# Mutating a nanobody against an Enterobacteriaceae prophage protein

The starting design was a nanobody that rested mainly on the strands of its target, a prophage protein from Enterobacteriaceae. All structures and binding effects described here were computed rather than measured.

Target: MMSTPFYKVRQLASSSGWQLRFEGRSDWLPIAAWANVEMCIDGDTVEIIIPCVASRDGCIEPTDMAAEIREVKHEQ

Starting nanobody: QVQLQESGGGLVQAGGSLRLSCAVSGITSSSNWRYWYRQAPGKQRELVAIIIFGRFEGYADSAKGRFTISRDNTKNTVYLQMDNLKPEDTAVYYCNAEYRSESYWGQGTQVTVSS

The predicted pose of the binder on its target:
Amino acid sequence: MMSTPFYKVRQLASSSGWQLRFEGRSDWLPIAAWANVEMCIDGDTVEIIIPCVASRDGCIEPTDMAAEIREVKHEQ
Amino acid sequence: QVQLQESGGGLVQAGGSLRLSCAVSGITSSSNWRYWYRQAPGKQRELVAIIIFGRFEGYADSAKGRFTISRDNTKNTVYLQMDNLKPEDTAVYYCNAEYRSESYWGQGTQVTVSS
Repeated sequence: MMSTPFYKVRQLASSSGWQLRFEGRSDWLPIAAWANVEMCIDGDTVEIIIPCVASRDGCIEPTDMAAEIREVKHEQ
Repeated sequence: QVQLQESGGGLVQAGGSLRLSCAVSGITSSSNWRYWYRQAPGKQRELVAIIIFGRFEGYADSAKGRFTISRDNTKNTVYLQMDNLKPEDTAVYYCNAEYRSESYWGQGTQVTVSS
């Protein structure tokens, strides 16, 4: 089964202080926005908020492939 | 090995509540994606709820406003709180986790809602 989730973005909200890391990667990327999407998985639909990152083209893109997220804190 | 174990199912009257639990062992925390599906007799399995990163909840229309998915931060355990249950919620409920491009399923827990 090789379905890719398909989603429609309904709304974007800005983000600050959060990062995500993709599965199989070691680098952390800033979460640029949060997208409220209708996500379709194998014919089922859910409404969910997922993170967005900047793409190589400079666009803000939602992603459902994050392995981890974290809040960046200054506590020393 | 990865194992998922559901619990909390049973028989309940319409309008009642149940809380399902799914304990995950053998890891899967790197994905941080957890799902609840259900399958009623004679129907295809359907997605009910999803939780991403222990924080971001998604619901099918049939579950919105009645069901709540959550995750315990200190345990690899996912819950489905089901309120205002209806006979059409009768099904076997499965938890599912994805790890390294593979899906792992529990054995299911039966929920039966009588009128």

Numbering runs sequentially along each chain, not by an antibody scheme. The nanobody's CDR2 lay across target Val46, Ile48, Pro51, Trp34 and Ile69, while CDR1's Trp33 leaned on target Met39 and Asp64. In the framework, Leu47 met target Ile41, Asp44 and Val46, and Lys64 formed a salt bridge with target Glu47. Each mutant was built from, and compared with, the best design so far, the incumbent.

## CDR2 and the strand around target Glu47

Glu57→Leu/Arg100→Asn had a negative predicted effect. Binder Glu57 had only grazed target Glu47 and Ile48, and Arg100 in CDR3 had grazed target Glu23. The mutant had no reliable pose, which such faint contacts did not explain.

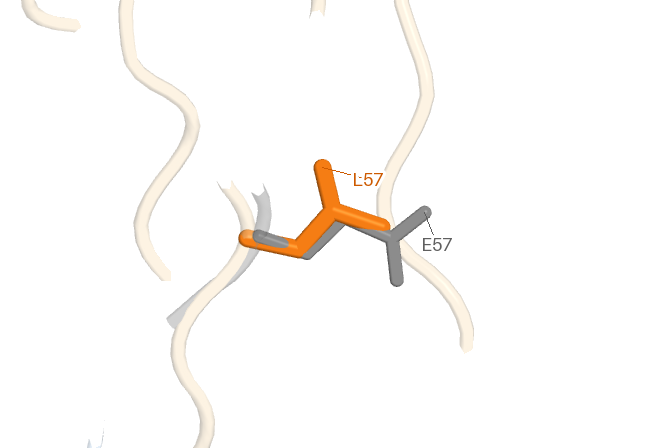
Glu57→Leu, with no target residue near enough to draw; close-ups show old side chains in gray, new ones in orange and target residues in blue. In every panel, a dashed line is a polar contact in that particular model; only those that persist from model to model count as bonds in the text.

The prediction for Arg55→Ser/Gly58→Arg was also negative, with no settled pose. Serine was probably too short to replace binder Arg55 against target Trp18 and Ile69, and arginine may have crowded the spot where Gly58 skimmed target Val46 through Ile48.

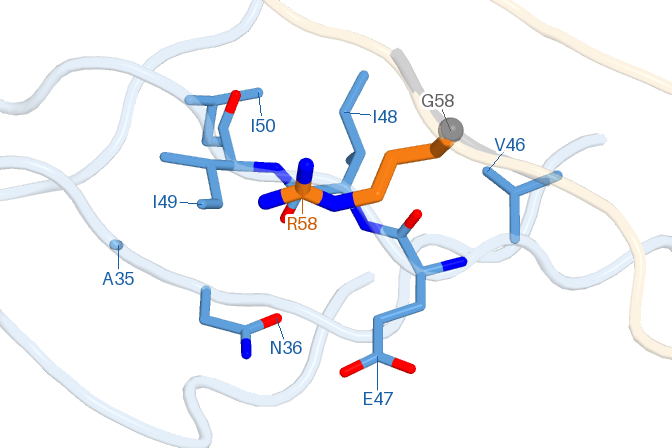
Gly58→Arg, laid onto the earlier pose, near target Val46 through Ile50.

Ser31→Asn/Gly58→Glu came out negative in the prediction and could not be placed confidently. CDR1's Ser31 had brushed target Ala66 and Ala67. Glutamate at binder position 58 may have been repelled by target Glu47.

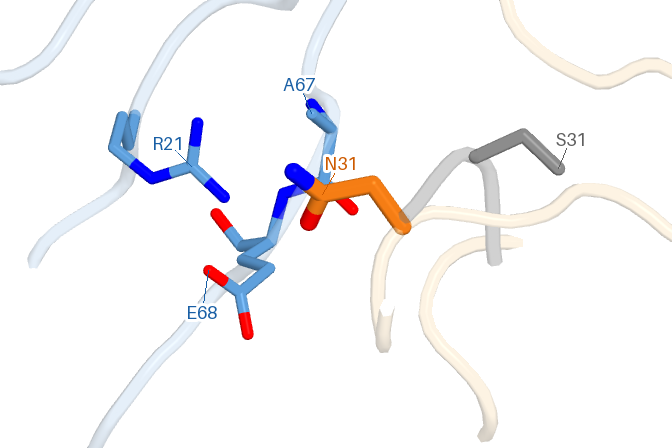
Ser31→Asn, laid onto the earlier pose, with target Arg21, Ala67 and Glu68.

For Ser30→Ile/Tyr59→Asp, the predicted effect was negative and the pose uncertain. Binder Ser30 had hardly reached target Ala67, but Tyr59 had shared a backbone hydrogen bond with target Glu47, a potentially awkward neighbour for aspartate.

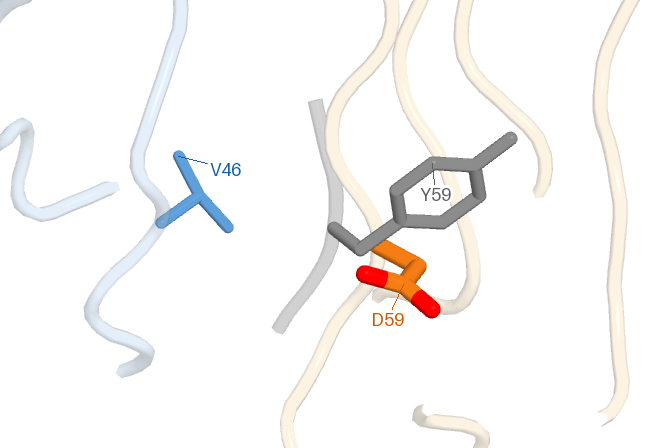
Tyr59→Asp beside target Val46.

Ile52→Asp/Gly58→Phe gave a negative predicted effect, without a credible pose. Binder Ile52 had rested on target Ile48, where burying a charge would likely be costly, and position 58 again received a bulky side chain.

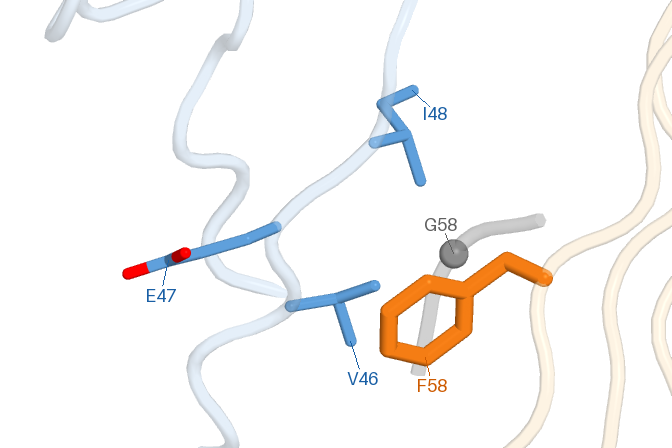
Gly58→Phe with target Val46, Glu47 and Ile48.

The predicted effect of Arg55→Lys/Glu57→Pro was positive. Binder Lys55 kept target Trp18 but not Ile69, and Pro57 touched as lightly as glutamate had. Binder Tyr37 gained a hydrogen bond to target Asp42, and binder Ile50 and Ile52 reached target Ile48 and Ile50, respectively. Binder Phe56 lost target Ile69, and Tyr59 its backbone bond. Proline may have stiffened CDR2, although neither mutation was isolated. Both were carried forward.

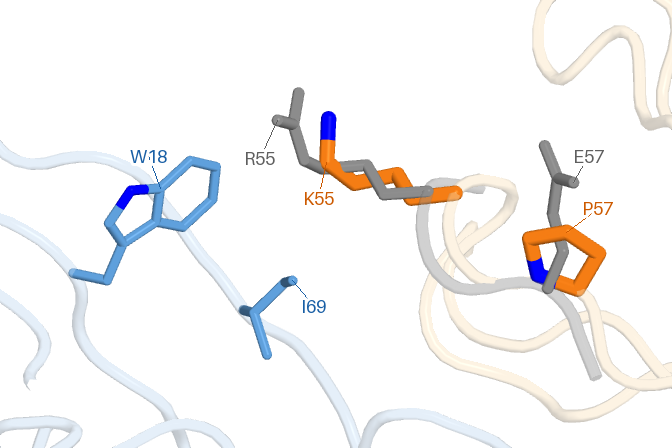
Arg55→Lys/Glu57→Pro with target Trp18 and Ile69.

## The hydrophobic patch and its rim

Ile52→Leu/Ser103→Thr was neutral in the prediction. Binder Leu52 held target Ile50 but released Ile48, which binder Trp33 picked up, perhaps in compensation. Position 103 in CDR3 made no lasting contact with either side chain.

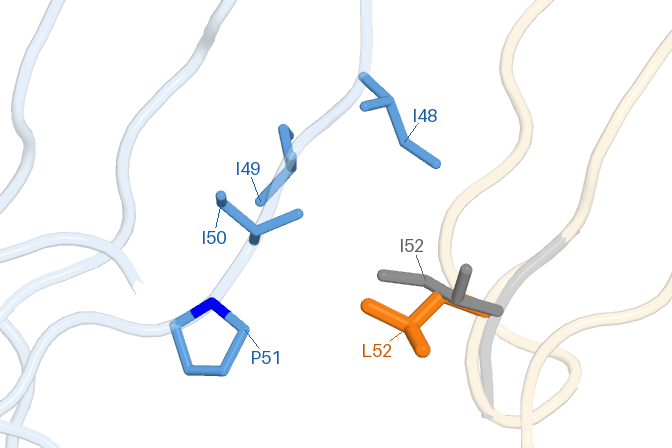
Ile52→Leu with target Ile48 through Pro51.

Phe56→Tyr/Pro57→Val had a strongly negative predicted effect and no dependable pose. Binder Phe56 had nestled against target Trp34 and Ile49, where a hydroxyl might fit poorly. Valine also removed any rigidity supplied by Pro57, which had little contact itself.

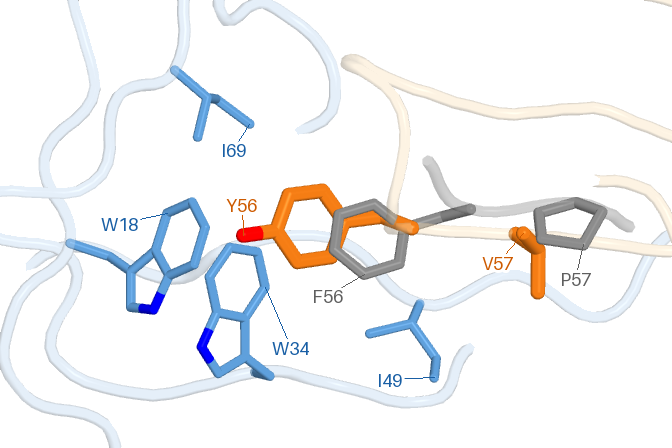
Phe56→Tyr/Pro57→Val with target Trp18, Trp34, Ile49 and Ile69.

Phe53→Ser/Tyr59→Phe made little predicted difference. Binder position 53 traded packing on target Pro51, Ala66, Glu68 and Ile69 for a hydrogen bond to the Ala66 backbone, and Phe59 restored the backbone bond with target Glu47. The pose shifted, bringing binder Ser29 and Ser31 to target Glu23 while Ser31 left target Ala67 and Glu68. Gains and losses apparently balanced.

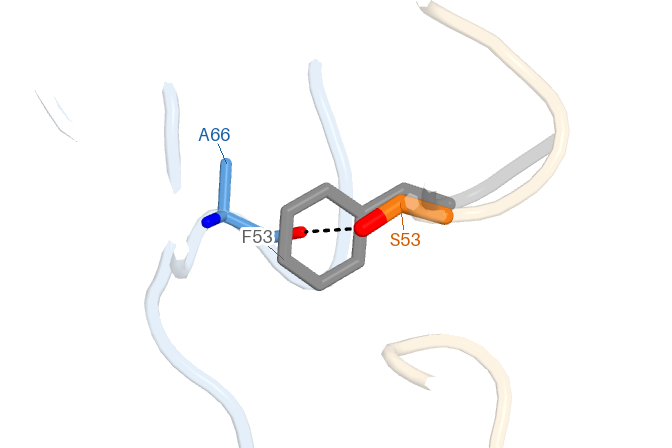
Phe53→Ser with target Ala66, the old binder laid onto the new pose.

With Ile52→Val/Tyr59→Phe, the predicted effect was again negligible. Binder Val52 retained target Ile48 but lost Ile50, while Phe59 only skimmed the strand, much as tyrosine had. The hydroxyl at position 59 seemed dispensable.

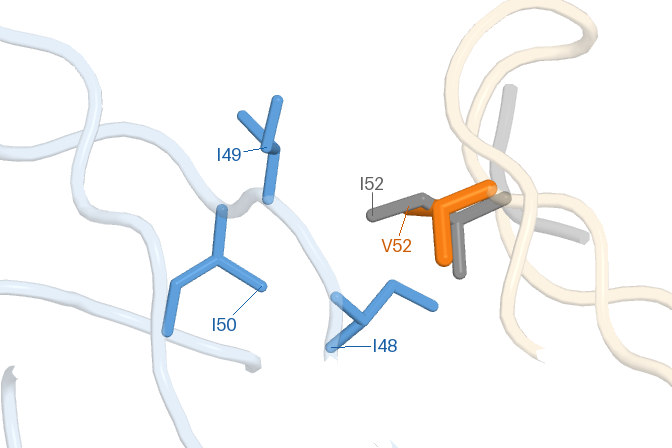
Ile52→Val with target Ile48, Ile49 and Ile50.

Ser30→Thr/Phe53→Asn produced a positive predicted effect. Binder Asn53 exchanged the ring's packing for a hydrogen bond to the target Ala66 backbone, while Thr30, like serine, made no steady contact. The pose shifted: binder Ser31 left target Ala67 and Glu68 to bond with Glu23, binder Trp33 reached target Pro5, and Tyr37 lost its bond to target Asp42. Serine at 53 had made similar exchanges without a gain, so the Ala66 bond alone did not explain the result. This mutant became the incumbent.

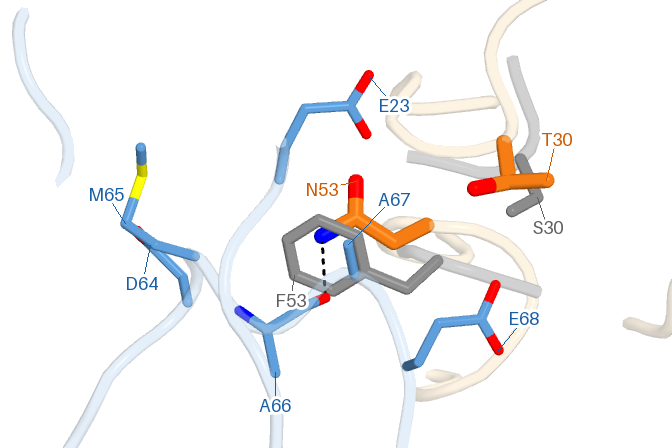
Ser30→Thr/Phe53→Asn with target Glu23 and Asp64 through Glu68, the old binder laid onto the new pose.

Phe56→Asp/Pro57→Ile was sharply negative in the prediction, leaving no trustworthy pose. Binder Phe56 had by then settled among target Trp34, Ile48, Ile50, Pro51, Ala66 and Ile69, a greasy site ill suited to a carboxylate. The lightly touching proline was lost too.

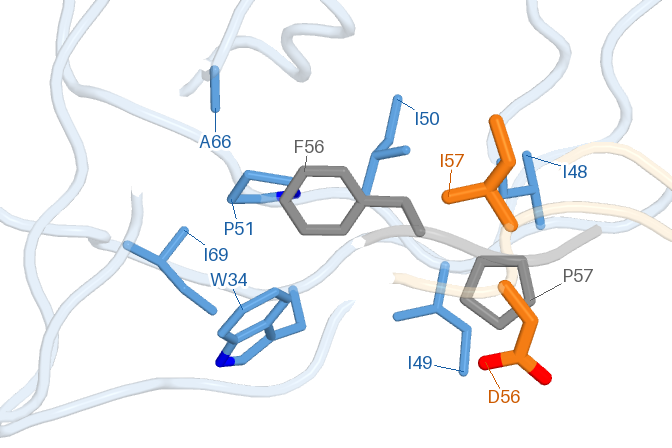
Phe56→Asp/Pro57→Ile, laid onto the earlier pose, with target Trp34, Ile48, Ile50 and Ile69.

A large negative effect was predicted for Asn53→Leu/Gly58→Phe, whose pose was unresolved. Leucine could not supply binder Asn53's side-chain hydrogen bond. However, earlier incumbents had managed with phenylalanine there, so crowding between binder position 58 and the target strand seemed the likelier cause.

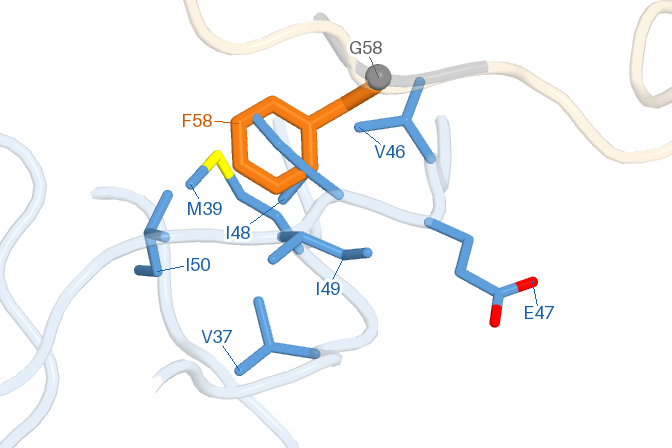
Gly58→Phe, laid onto the earlier pose, with target Val37, Met39 and Val46 through Ile50.

## The target's N-terminus and the interface edges

For Ser31→Thr/Tyr35→Arg, the predicted effect was positive. Binder Thr31 kept serine's hydrogen bond and packing with target Glu23 and added contact with Ala67, plausibly through its methyl group. Binder Tyr35 had scarcely touched target Ile41, whereas the long, polar Arg35 hydrogen-bonded to target Ser3, as binder Glu98 now did too. The pair was kept, with the credit undivided.

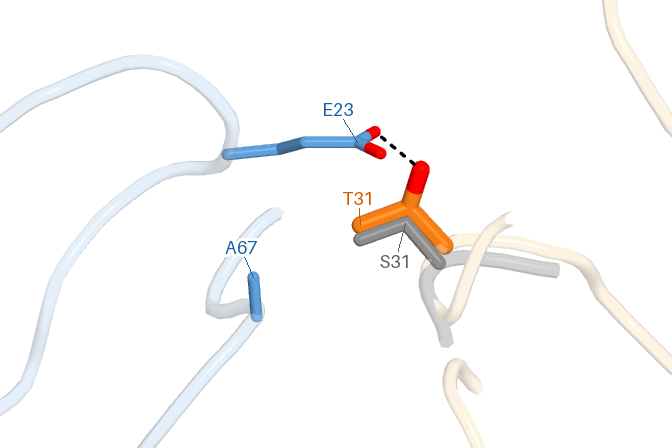
Ser31→Thr with target Glu23 and Ala67.

Phe56→Arg/Tyr59→Leu proved strongly negative in the prediction, with no convincing pose. Arginine would bring charge to the hydrophobic patch around target Trp34. Leucine could in principle keep binder Tyr59's backbone bond to target Glu47, but lacked its ring.

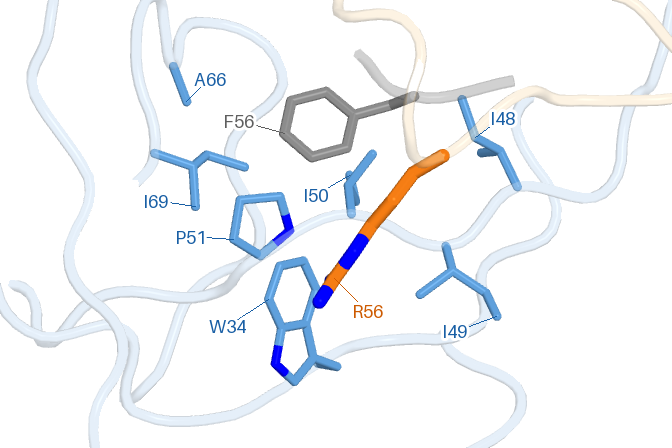
Phe56→Arg, laid onto the earlier pose, with target Trp34, Ile48, Ile50 and Pro51.

Ser101→Gly/Glu102→Val had essentially no predicted effect. In CDR3, Ser101's packing on target Met2 gave way to a backbone hydrogen bond between Gly101 and target Met1. Position 102 formed no persistent contact either way.

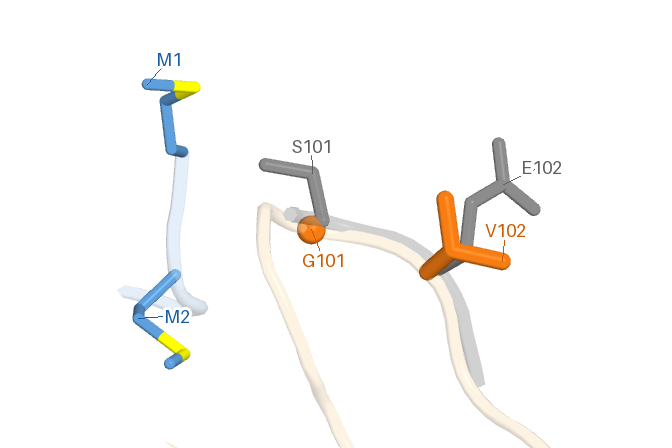
Ser101→Gly/Glu102→Val with target Met1 and Met2.

The predicted effect of Lys55→Asn/Tyr59→Lys was heavily negative, and no firm pose emerged. Binder Lys55 had lain along target Ala67, Glu68 and Ile69, forming a salt bridge with Glu68 that asparagine could not make. Position 59, backbone-bonded to target Glu47, again lost its ring.

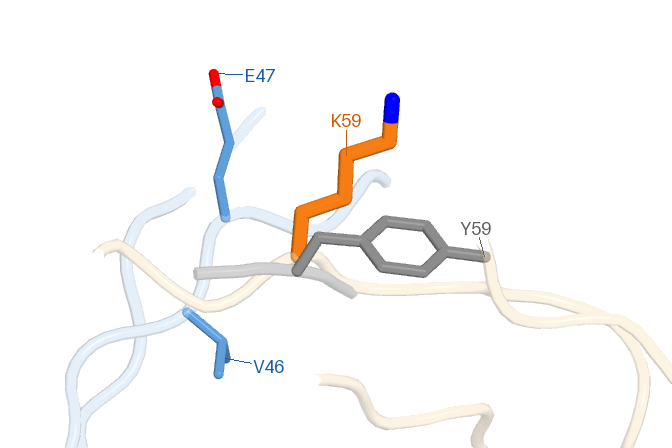
Tyr59→Lys with target Val46 and Glu47.

Thr31→Leu/Ser101→Gly was neutral in its predicted effect. Binder Leu31 gave up the hydrogen bond to target Glu23 but packed against Glu23, Met65 and Ala67, perhaps an even trade. Gly101 merely brushed target Met1 and Met2.

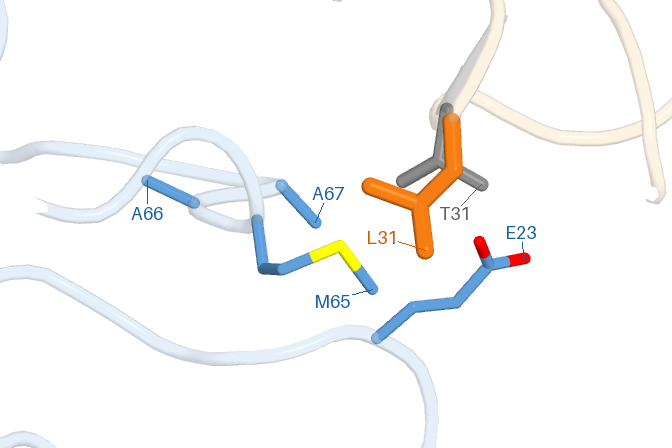
Thr31→Leu with target Glu23, Met65, Ala66 and Ala67.

## The interface as a whole

The best design carried Ser30→Thr/Ser31→Thr/Tyr35→Arg/Phe53→Asn/Arg55→Lys/Glu57→Pro. Its predicted binding was far better than the start's, although its interface was modelled with only moderate confidence.

Final nanobody: QVQLQESGGGLVQAGGSLRLSCAVSGITSTTNWRRWYRQAPGKQRELVAIIINGKFPGYADSAKGRFTISRDNTKNTVYLQMDNLKPEDTAVYYCNAEYRSESYWGQGTQVTVSS

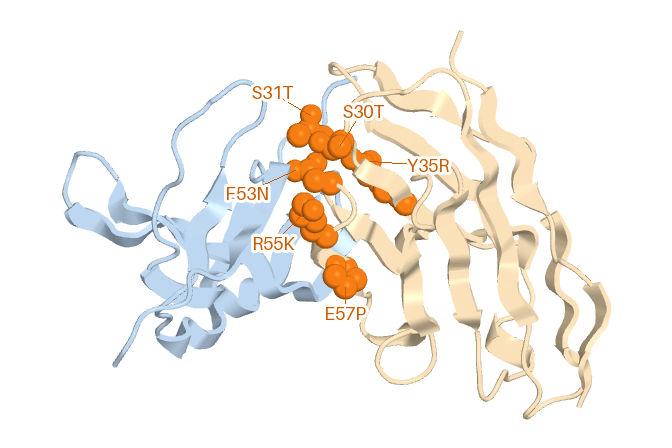
The final complex, target in pale blue and binder in pale orange, with side chains that differ from the start as orange spheres.

Because mutations came in pairs, the preferences at single positions remained inferences. The predictions favored a hydrophobic centre, with binder Phe56 against target Trp34, Ile48, Ile50 and Pro51, and an aliphatic residue at 52, whether isoleucine, leucine or valine. Along the target's Glu47 strand they favored Pro57, Gly58 and an aromatic ring at 59, with framework Leu47 and Lys64 holding target Asp44 and Glu47, respectively.

Around the rim, they favored binder Asn53 bonding to the backbone of target Asp64 and Ala66, and a long, positive side chain at 55 beside target Glu68. Binder Ser29 and Thr31 engaged target Glu23, Trp33 packed on target Pro5 and Asp64, and Arg35 and Glu98 bonded to target Ser3. Positions 101 to 103 tolerated the changes tried. The predictions argued against charge at 52, polar or charged groups at 56, short side chains at 55, and replacing Pro57, Gly58 or the ring at 59.